# Redesigning a nanobody against Campylobacter gp16

The target is the Mu-like prophage protein gp16 from Campylobacter.

Target sequence: MTKTDIEALKKDYIKLIQTLKTSKFPDDDSRYMYMQANFGKTSLKDMNIDELRTMLDFLGGRLWHRKKKNPNEKATKKQIIMMGEIWKEVARNKTGLALRNFVARVCKRSAPLHLEYLNKEEASTVIIALRRWKNAEQQRDI

Starting nanobody, numbered sequentially along its chain: QVQLQESGGGLVQAGGSLRLSCAASGSNGTIDLMGWYRQAPGKQREFVAISLKLVLMYAGSVKGRFTISRDNAKNTVYLQMNSLEPEDTAVYYCNVQQGGKNYWGQGTQVTVSA

The predicted pose of the binder on its target:
């Protein structure tokens, strides 16, 4: 998981704890004492993912993460942005047609009209190819 | 101001299924948290299922039998309740959090007969 993905997950966990805290804690002081005894911390923002999960289990909840592995799961916004940024750095012909032709060659199929219609695996493959091209261009800069 | 309209409650025999719906109106943008709580006679209100952006959370007593889902385009949350037991008898309340504020529905009665 990236640092940004961990931060987003922690934000959801903290919101769950704030929503459910009264199920076990009659007041904030009892919650702070629990957190200090078990994790040595008094701020939810200082807790790591595993500590937050432990606290949610204590609150009587059973977590279910949204499924990540869908064969048709679309490329992330980060992947789309990264493809565009590297493309601008390495391509002489920066047209959308040129980009789609590159994507079609890399993915070995006709490219979709928009990059956001690639799945996560396809986007990863394109990013790897673009990073290799960028590295080769940087070595040839003279 | 968010307004909530629940539907889908009723009487069902043990082992049966019900699907609850809760439509949110008057919201200003994306709703962060949508969930379901229940309150049996003489008991405190307890959470049943909560849906956030990345995670779902279920009370241990309903995990595997109940499924929360949402349709963000309609700002509607659902609770699919399968393998119902008499202990599931309660008033079920929709809950929404937006902008740090909690909103509650009026509740819908679910009664599970033996």
């Amino acid at each position: 998981m990236t640092k940004t993905d961990i931060e987003a997950l922690k934000k959801d966990y903290i919101k769950l704890i704030q929503t459910l805290k009264t199920s076990k804690f009659p007041d904030d002081d009892s919650r702070y004492m629990y957190m200090q005894a078990n994790f040595g911390k008094t701020s939810l923002k200082d807790m790591n993912i595993d500590e937050l999960r432990t606290m949610l289990d204590f609150l009587g909840g059973r977590l279910w993460h949204r499924k990540k592995k869908n064969p048709n799961e679309k490329a992330t916004k980060k992947q789309i942005i990264m493809m565009g940024e590297i493309w601008k750095e390495v391509a002489r012909n920066k047209t959308g047609l040129a980009l789609r032709n590159f994507v079609a060659r890399v993915c070995k199929r006709s490219a979709p009209l928009h990059l956001e219609y690639l799945n996560k695996e396809e986007a990863s493959t394109v990013i790897i190819a673009l990073r290799r091209w960028k590295n080769a261009e940087q070595q040839r800069d003279i | 101001q968010v307004q909530l309209q629940e539907s889908g409650g009723g009487l069902v025999q043990a082992g049966g299924s019900l699907r609850l719906s809760c439509a949110a109106s008057g919201s200003n943008g994306t709703i962060d948290l949508m969930g379901w709580y229940r309150q049996a006679p003489g008991k405190q209100r307890e959470f049943v299922a909560i849906s956030l952006k990345l995670v779902l959370m279920y009370a241990g007593s309903v995990k595997g039998r109940f499924t929360i889902s949402r349709d963000n385009a309609k700002n509607t949350v659902y609770l699919q309740m399968n393998s119902l037991e008499p202990e599931d008898t309660a008033v079920y309340y929709c809950n929404v959090q937006q902008g740090g504020k909690n909103y509650w529905g009026q509740g819908t009665q679910v009664t599970v007969s033996a």

All structures and binding changes here are a computational model's predictions, not laboratory observations.

## Trial 1: D32->E + L52->Q + Y58->W + Q97->N

Binder D32 forms a salt bridge with target K15, and L52 rests against target D12, K15 and L16. Binder Y58 contacts target R62 and W64, while Q97 hydrogen-bonds to target T19.

The variant ranks lower, so the starting design remains the current lead. E32 loses the salt bridge, Q52 hydrogen-bonds to target D12, N97 switches to target K15, and W58 keeps the same partners. No single change can be blamed.

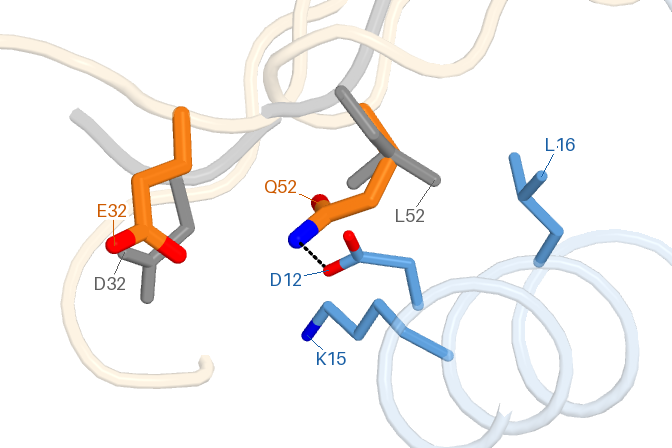
L52->Q and D32->E beside target D12, K15 and L16, with old side chains gray, new ones orange and target residues blue. Dashes in these pictures mark polar contacts in a single prediction; the text follows the consensus of the predictions, so the two can differ.

## Trial 2: L33->D

In the binder's CDR1 loop, L33 lies against target K15 and T19.

Aspartate ranks higher and is carried forward. Its salt bridge with target K15 replaces the one from binder D32 and may outweigh repulsion from nearby target D12. The binder also shifts, gaining hydrogen bonds to target K67.

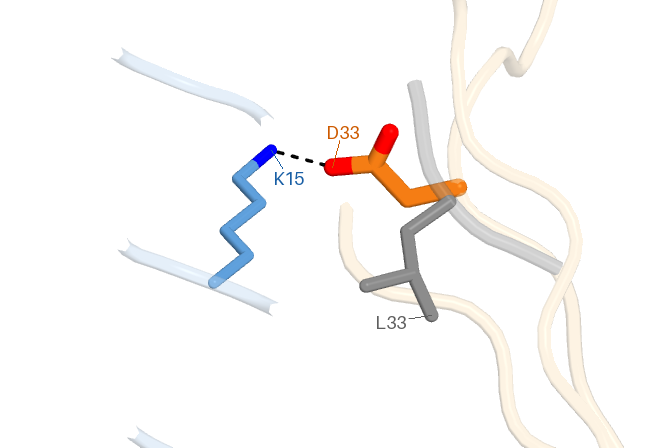
L33->D beside target K15, with the old binder overlaid on the new pose.

## Trial 3: V55->F

In CDR2, binder V55 nestles among target D12, Y13, L16, W64 and R66.

Phenylalanine is predicted to be severely damaging. The model cannot place the binder confidently, perhaps because the ring overfills this space.

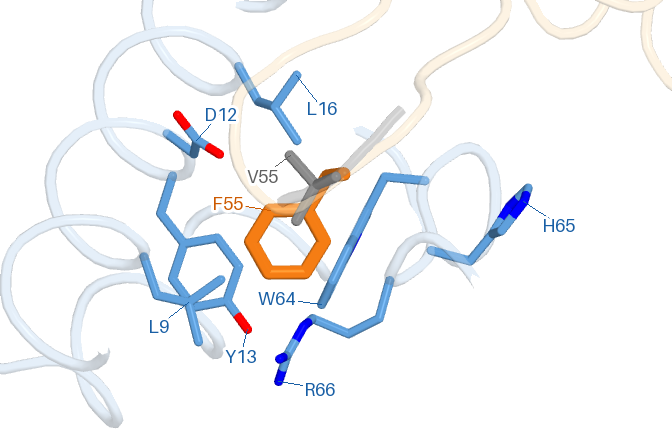
V55->F overlaid on the earlier pose, among target D12, Y13, L16 and W64.

## Trial 4: L54->K

Binder L54 touches A8 and L9 on a target helix, and its backbone bonds to target D12 and K67.

Lysine ranks far lower, with no reliable placement. A charged side chain probably suits this nonpolar patch poorly.

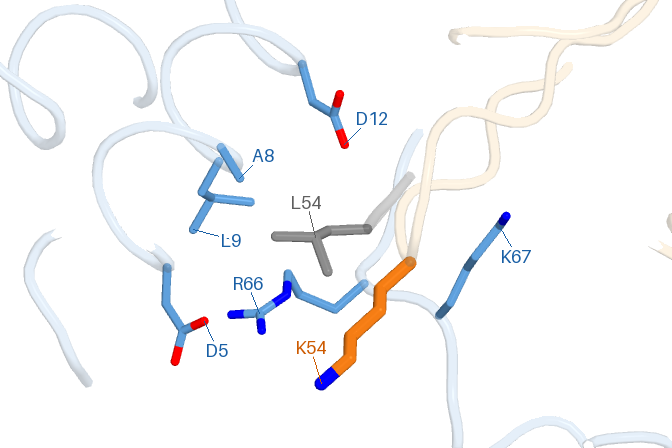
L54->K overlaid on the earlier pose, near target A8, L9 and D12.

## Trial 5: N28->S + T30->S + L56->E + M57->Y

Binder N28 and T30 make no lasting contact. Binder L56 lies against target H65 and K67, and M57 against target L16, T19, L20, L63 and W64.

This combination is more likely to bind, by the model, and becomes the current lead. The binder shifts again, and E56 pairs its backbone with target W64 and forms a salt bridge with target R66. Y57 sits among target L16, L20, L56 and L63, hydrogen-bonding to the backbone of target L56 and G61. Neither serine engages the target steadily, so the CDR2 pair seems the likelier source of the gain.

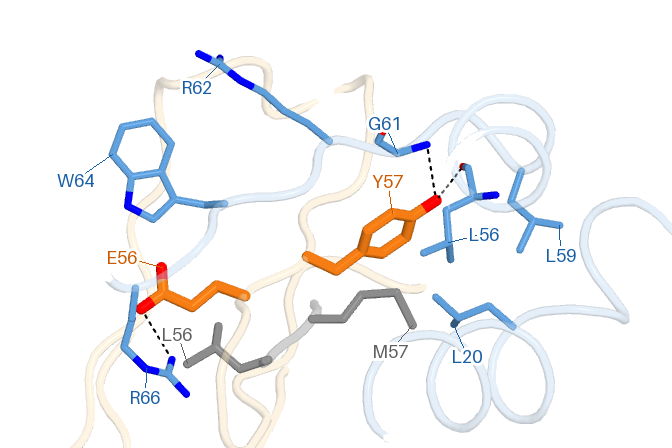
M57->Y and L56->E with target L20, L56, G61, W64 and R66.

## Trial 6: E56->N

Binder E56 leans on target W64 and pairs its charge with target R66.

The asparagine variant ranks far lower. It keeps the backbone bond and touches R66, but loses both the salt bridge and the packing against W64, which may contribute to the drop.

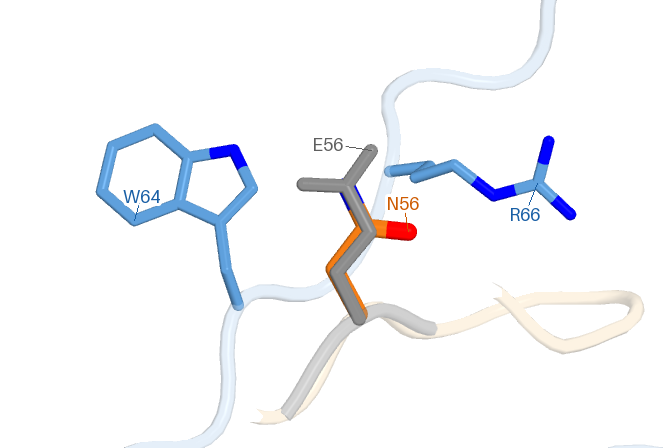
E56->N beside target W64 and R66.

## Trial 7: Y57->L

Binder Y57 occupies the target's leucine-lined pocket and bonds to its backbone.

With leucine, the design is much less likely to bind, by the model, and its position is uncertain. Leucine is hydrophobic too, but presumably the ring's reach and the hydroxyl are missed.

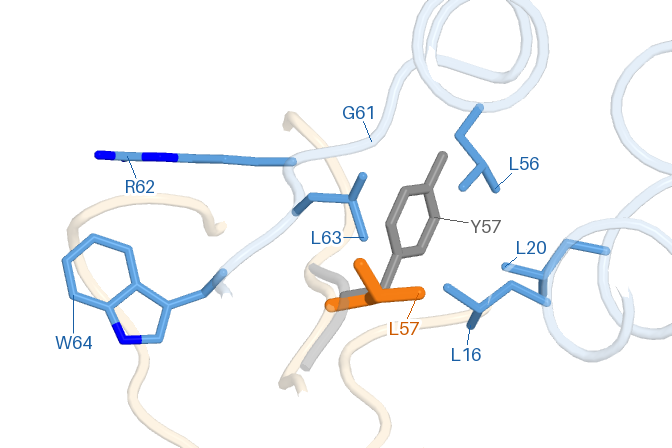
Y57->L overlaid on the earlier pose, near target L16, L20, L56 and G61.

## Trial 8: L54->F + V55->A + Y57->F + Y58->W

Binder L54 covers target A8 and L9, and V55 touches target D12, L63 and H65. Binder Y57 fills the pocket, while Y58 pairs backbones with target R62.

The set is predicted to be highly damaging and yields no trustworthy complex. Losing the Y57 hydroxyl or shrinking V55 could matter, but the effects cannot be separated.

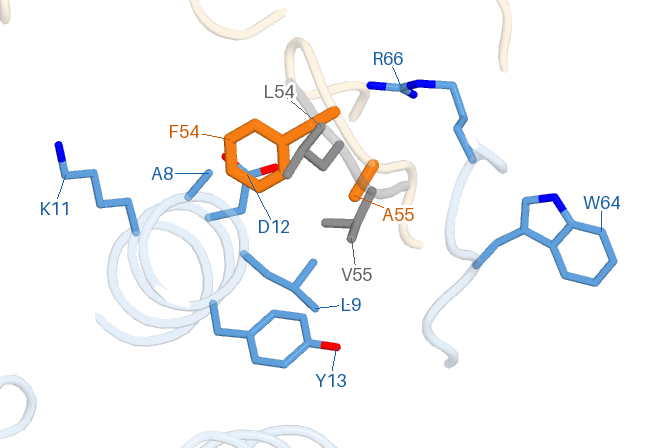
L54->F and V55->A overlaid on the earlier pose, near target A8, L9, D12 and Y13.

## Trial 9: Y57->W

Binder Y57 combines aromatic packing with hydrogen bonds to target L56 and G61.

Tryptophan ranks far below the current lead, and the model settles on no clear arrangement. The double ring may be too bulky and unable to reproduce those bonds.

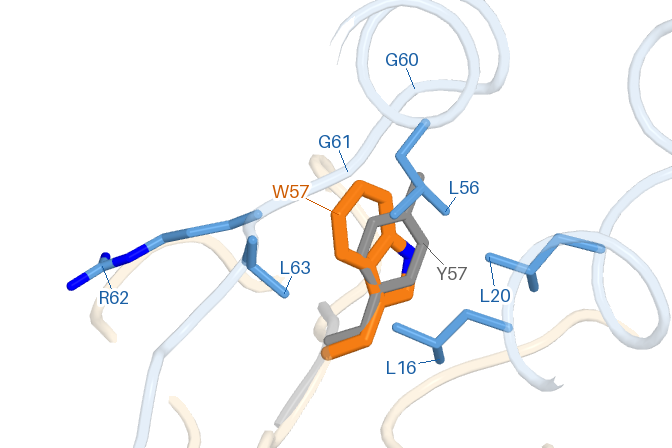
Y57->W among target L16, L20, L56, G61 and L63.

## Trial 10: V55->H

Binder V55 fits between target D12, L63 and H65.

Histidine makes binding far less likely, by the model, and leaves the placement unresolved. As with phenylalanine, a ring seems too large here.

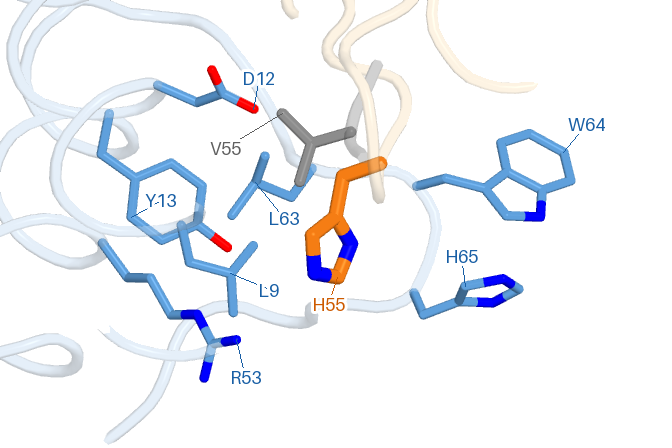
V55->H among target D12, Y13, L63 and H65.

## Trial 11: K53->G

Binder K53 hydrogen-bonds to target D12 and R66 through its backbone.

Glycine is predicted to be strongly damaging. The R66 bond survives, but binder positions 53 and 55 both lose their bonds to D12. Glycine's flexibility may loosen the loop, which would explain how a side chain matters even when the contacts come from the backbone.

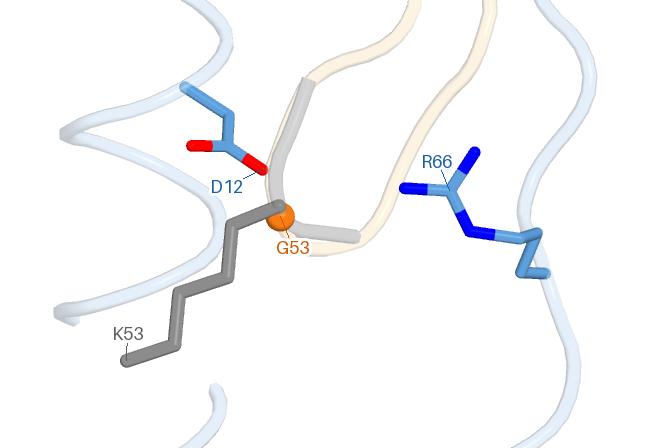
K53->G beside target D12 and R66.

## Trial 12: E56->D

This change shortens binder E56, which touches target W64 and forms a salt bridge with target R66.

It is predicted to be tolerated, ranking about level, and the current lead keeps E56. Aspartate preserves the backbone bond and salt bridge while packing against R66, so the shorter acid apparently does the same job.

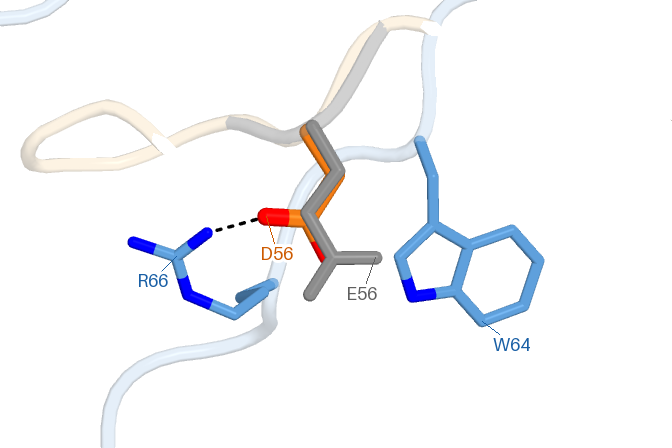
E56->D beside target W64 and R66.

## Trial 13: L52->S + K53->D + E56->P + Y58->F

Binder L52 rests on the target helix, and K53 bonds to target D12 and R66. Binder E56 and Y58 pair with the target strand at W64 and R62.

The variant ranks far lower and cannot be positioned with confidence. Proline lacks the backbone NH used in strand pairing, aspartate may repel target D12, and serine offers little hydrophobic surface. Any of these could contribute.

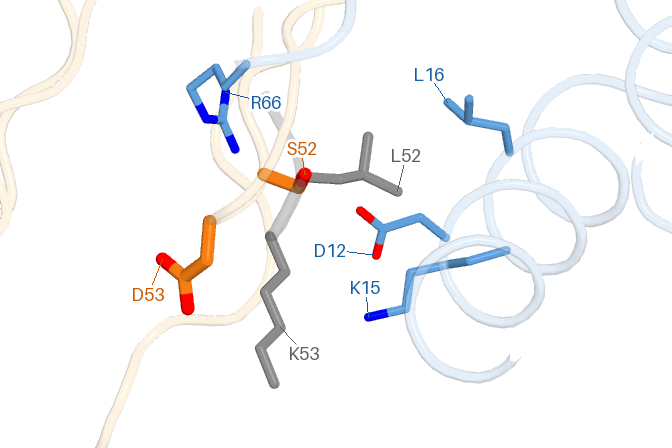
K53->D and L52->S overlaid on the earlier pose, near target D12, K15, L16 and R66.

## Trial 14: L54->F

Binder L54 covers target A8 and L9, with backbone bonds to target D12 and R66.

A large drop in rank follows. Phenylalanine keeps those contacts and adds target D5, but binder V55 loses its hold on D12, and binder D33 stops packing against target K15. The larger ring may push its neighbors out of place.

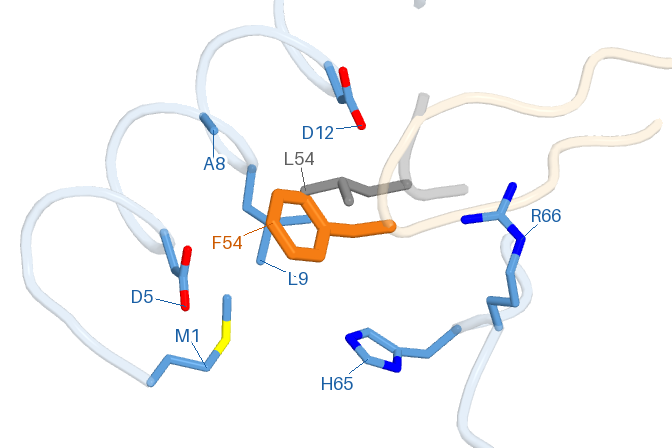
L54->F near target D5, A8, L9 and D12.

## Trial 15: E56->Q

Binder E56, the charge partner of target R66, becomes a neutral residue of similar length.

Glutamine ranks about the same and is not carried forward. The backbone bond to target W64 remains and binder Y58 now touches that residue, although the salt bridge and three hydrogen bonds to R66 disappear. Either length or negative charge may suffice here, with asparagine having neither, but the contacts do not fully explain the result.

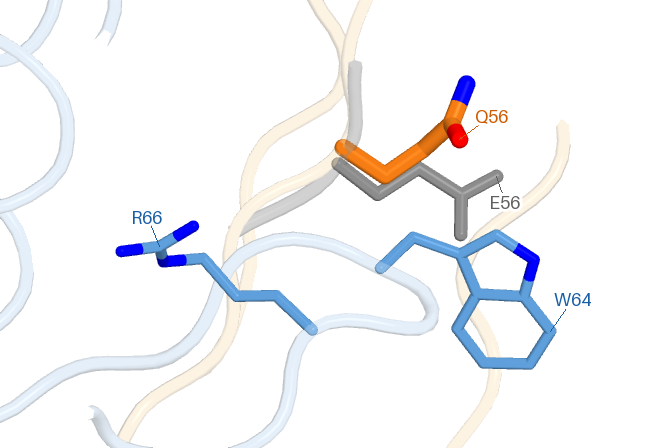
E56->Q beside target W64 and R66.

## Trial 16: Y57->M

Binder Y57, bonded to target L56 and G61, returns to its original methionine.

The reversal is predicted to be very damaging, with no dependable placement. This supports a real contribution from tyrosine. Methionine did occupy the pocket in earlier designs, so its cost probably depends on the surrounding sequence.

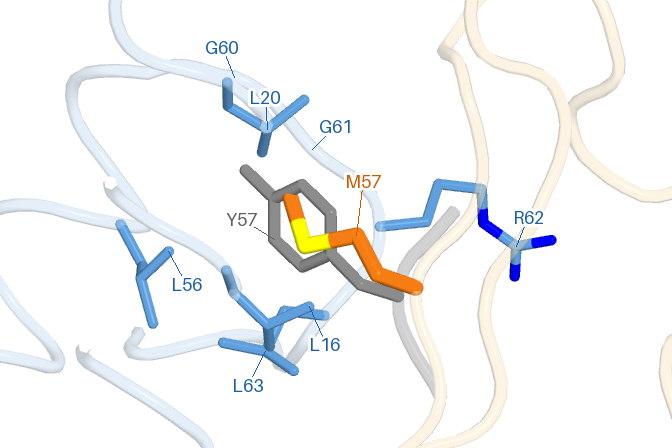
Y57->M among target L16, L20, L56, G61 and L63.

## Trial 17: D33->L

Binder D33, which forms a salt bridge with target K15, returns to its original leucine.

This design ranks higher and becomes the current lead. L33 lies against target K15 and T19, binder I50 gains contact with target L16 and L20, and binder Q97 hydrogen-bonds to T19. The preference from trial 2 has flipped, perhaps because the changes in trial 5 reseated the binder where packing is worth more than the charge pair.

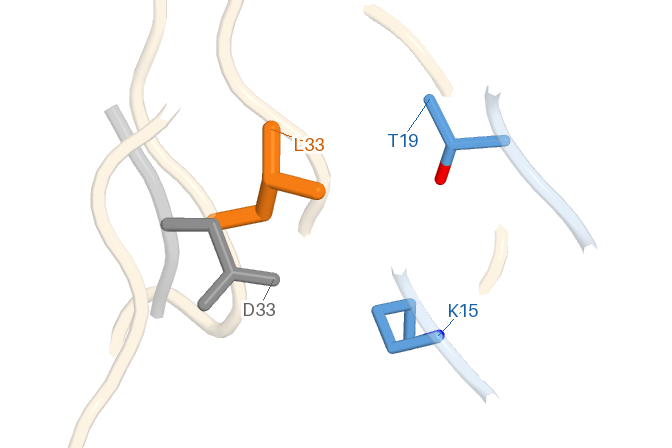
D33->L beside target K15 and T19.

## Trial 18: L54->Y + V55->I + Y57->H + Y58->W

Binder L54 and V55 hold the target helix around D12, Y57 fills the pocket, and Y58 pairs with target R62.

The result is far less likely to bind, by the model. The binder shifts, H57 touches only target L16 and L63, W58 has no stable partner, and several bonds to target R66 vanish. Together, the changes seem to pull CDR2 off the target strand.

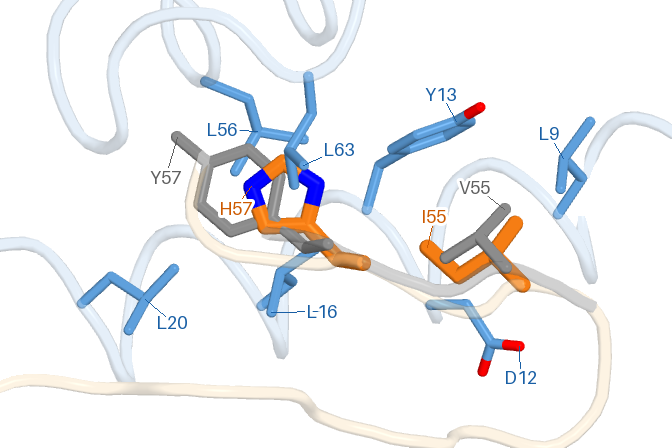
Y57->H and V55->I with target D12, Y13, L16 and L63.

## The final design: N28->S + T30->S + L56->E + M57->Y

The best design comes from trial 17. It ranks far higher than the start, and its interface is predicted with confidence.

Final sequence: QVQLQESGGGLVQAGGSLRLSCAASGSSGSIDLMGWYRQAPGKQREFVAISLKLVEYYAGSVKGRFTISRDNAKNTVYLQMNSLEPEDTAVYYCNVQQGGKNYWGQGTQVTVSA

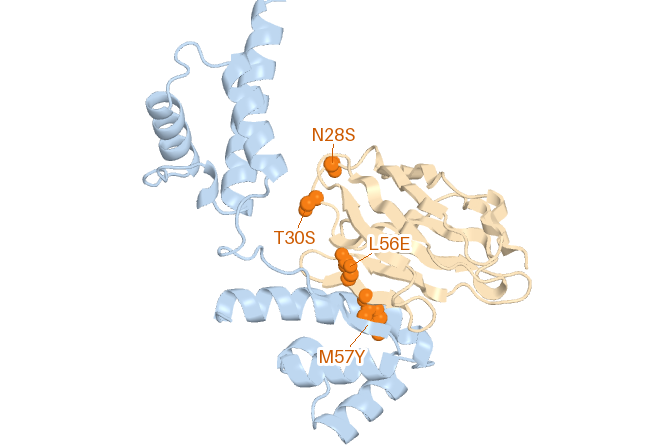
The final complex, with the target pale blue, the binder pale orange and side chains that differ from the start as orange spheres.

## What gp16 wants from a binder

The predictions favor a CDR2 whose backbone bonds to target D12 on the helix and to R62, W64 and R66 along the strand and adjoining loop. They strongly favor tyrosine at binder position 57, with a ring for the leucine pocket and a hydroxyl for the target backbone. Leucine, methionine and tryptophan all rank far lower there.

Against the helix, the model prefers aliphatic side chains: binder L54, V55 and, in the final setting, L33. Position 56 accepts glutamate, aspartate or glutamine, so its salt bridge appears optional.

The predictions argue against rings at binder positions 54 and 55, lysine at 54, glycine at 53 and asparagine at 56. Above all, they favor side chains that fit without disturbing the loop's backbone bonds to target D12.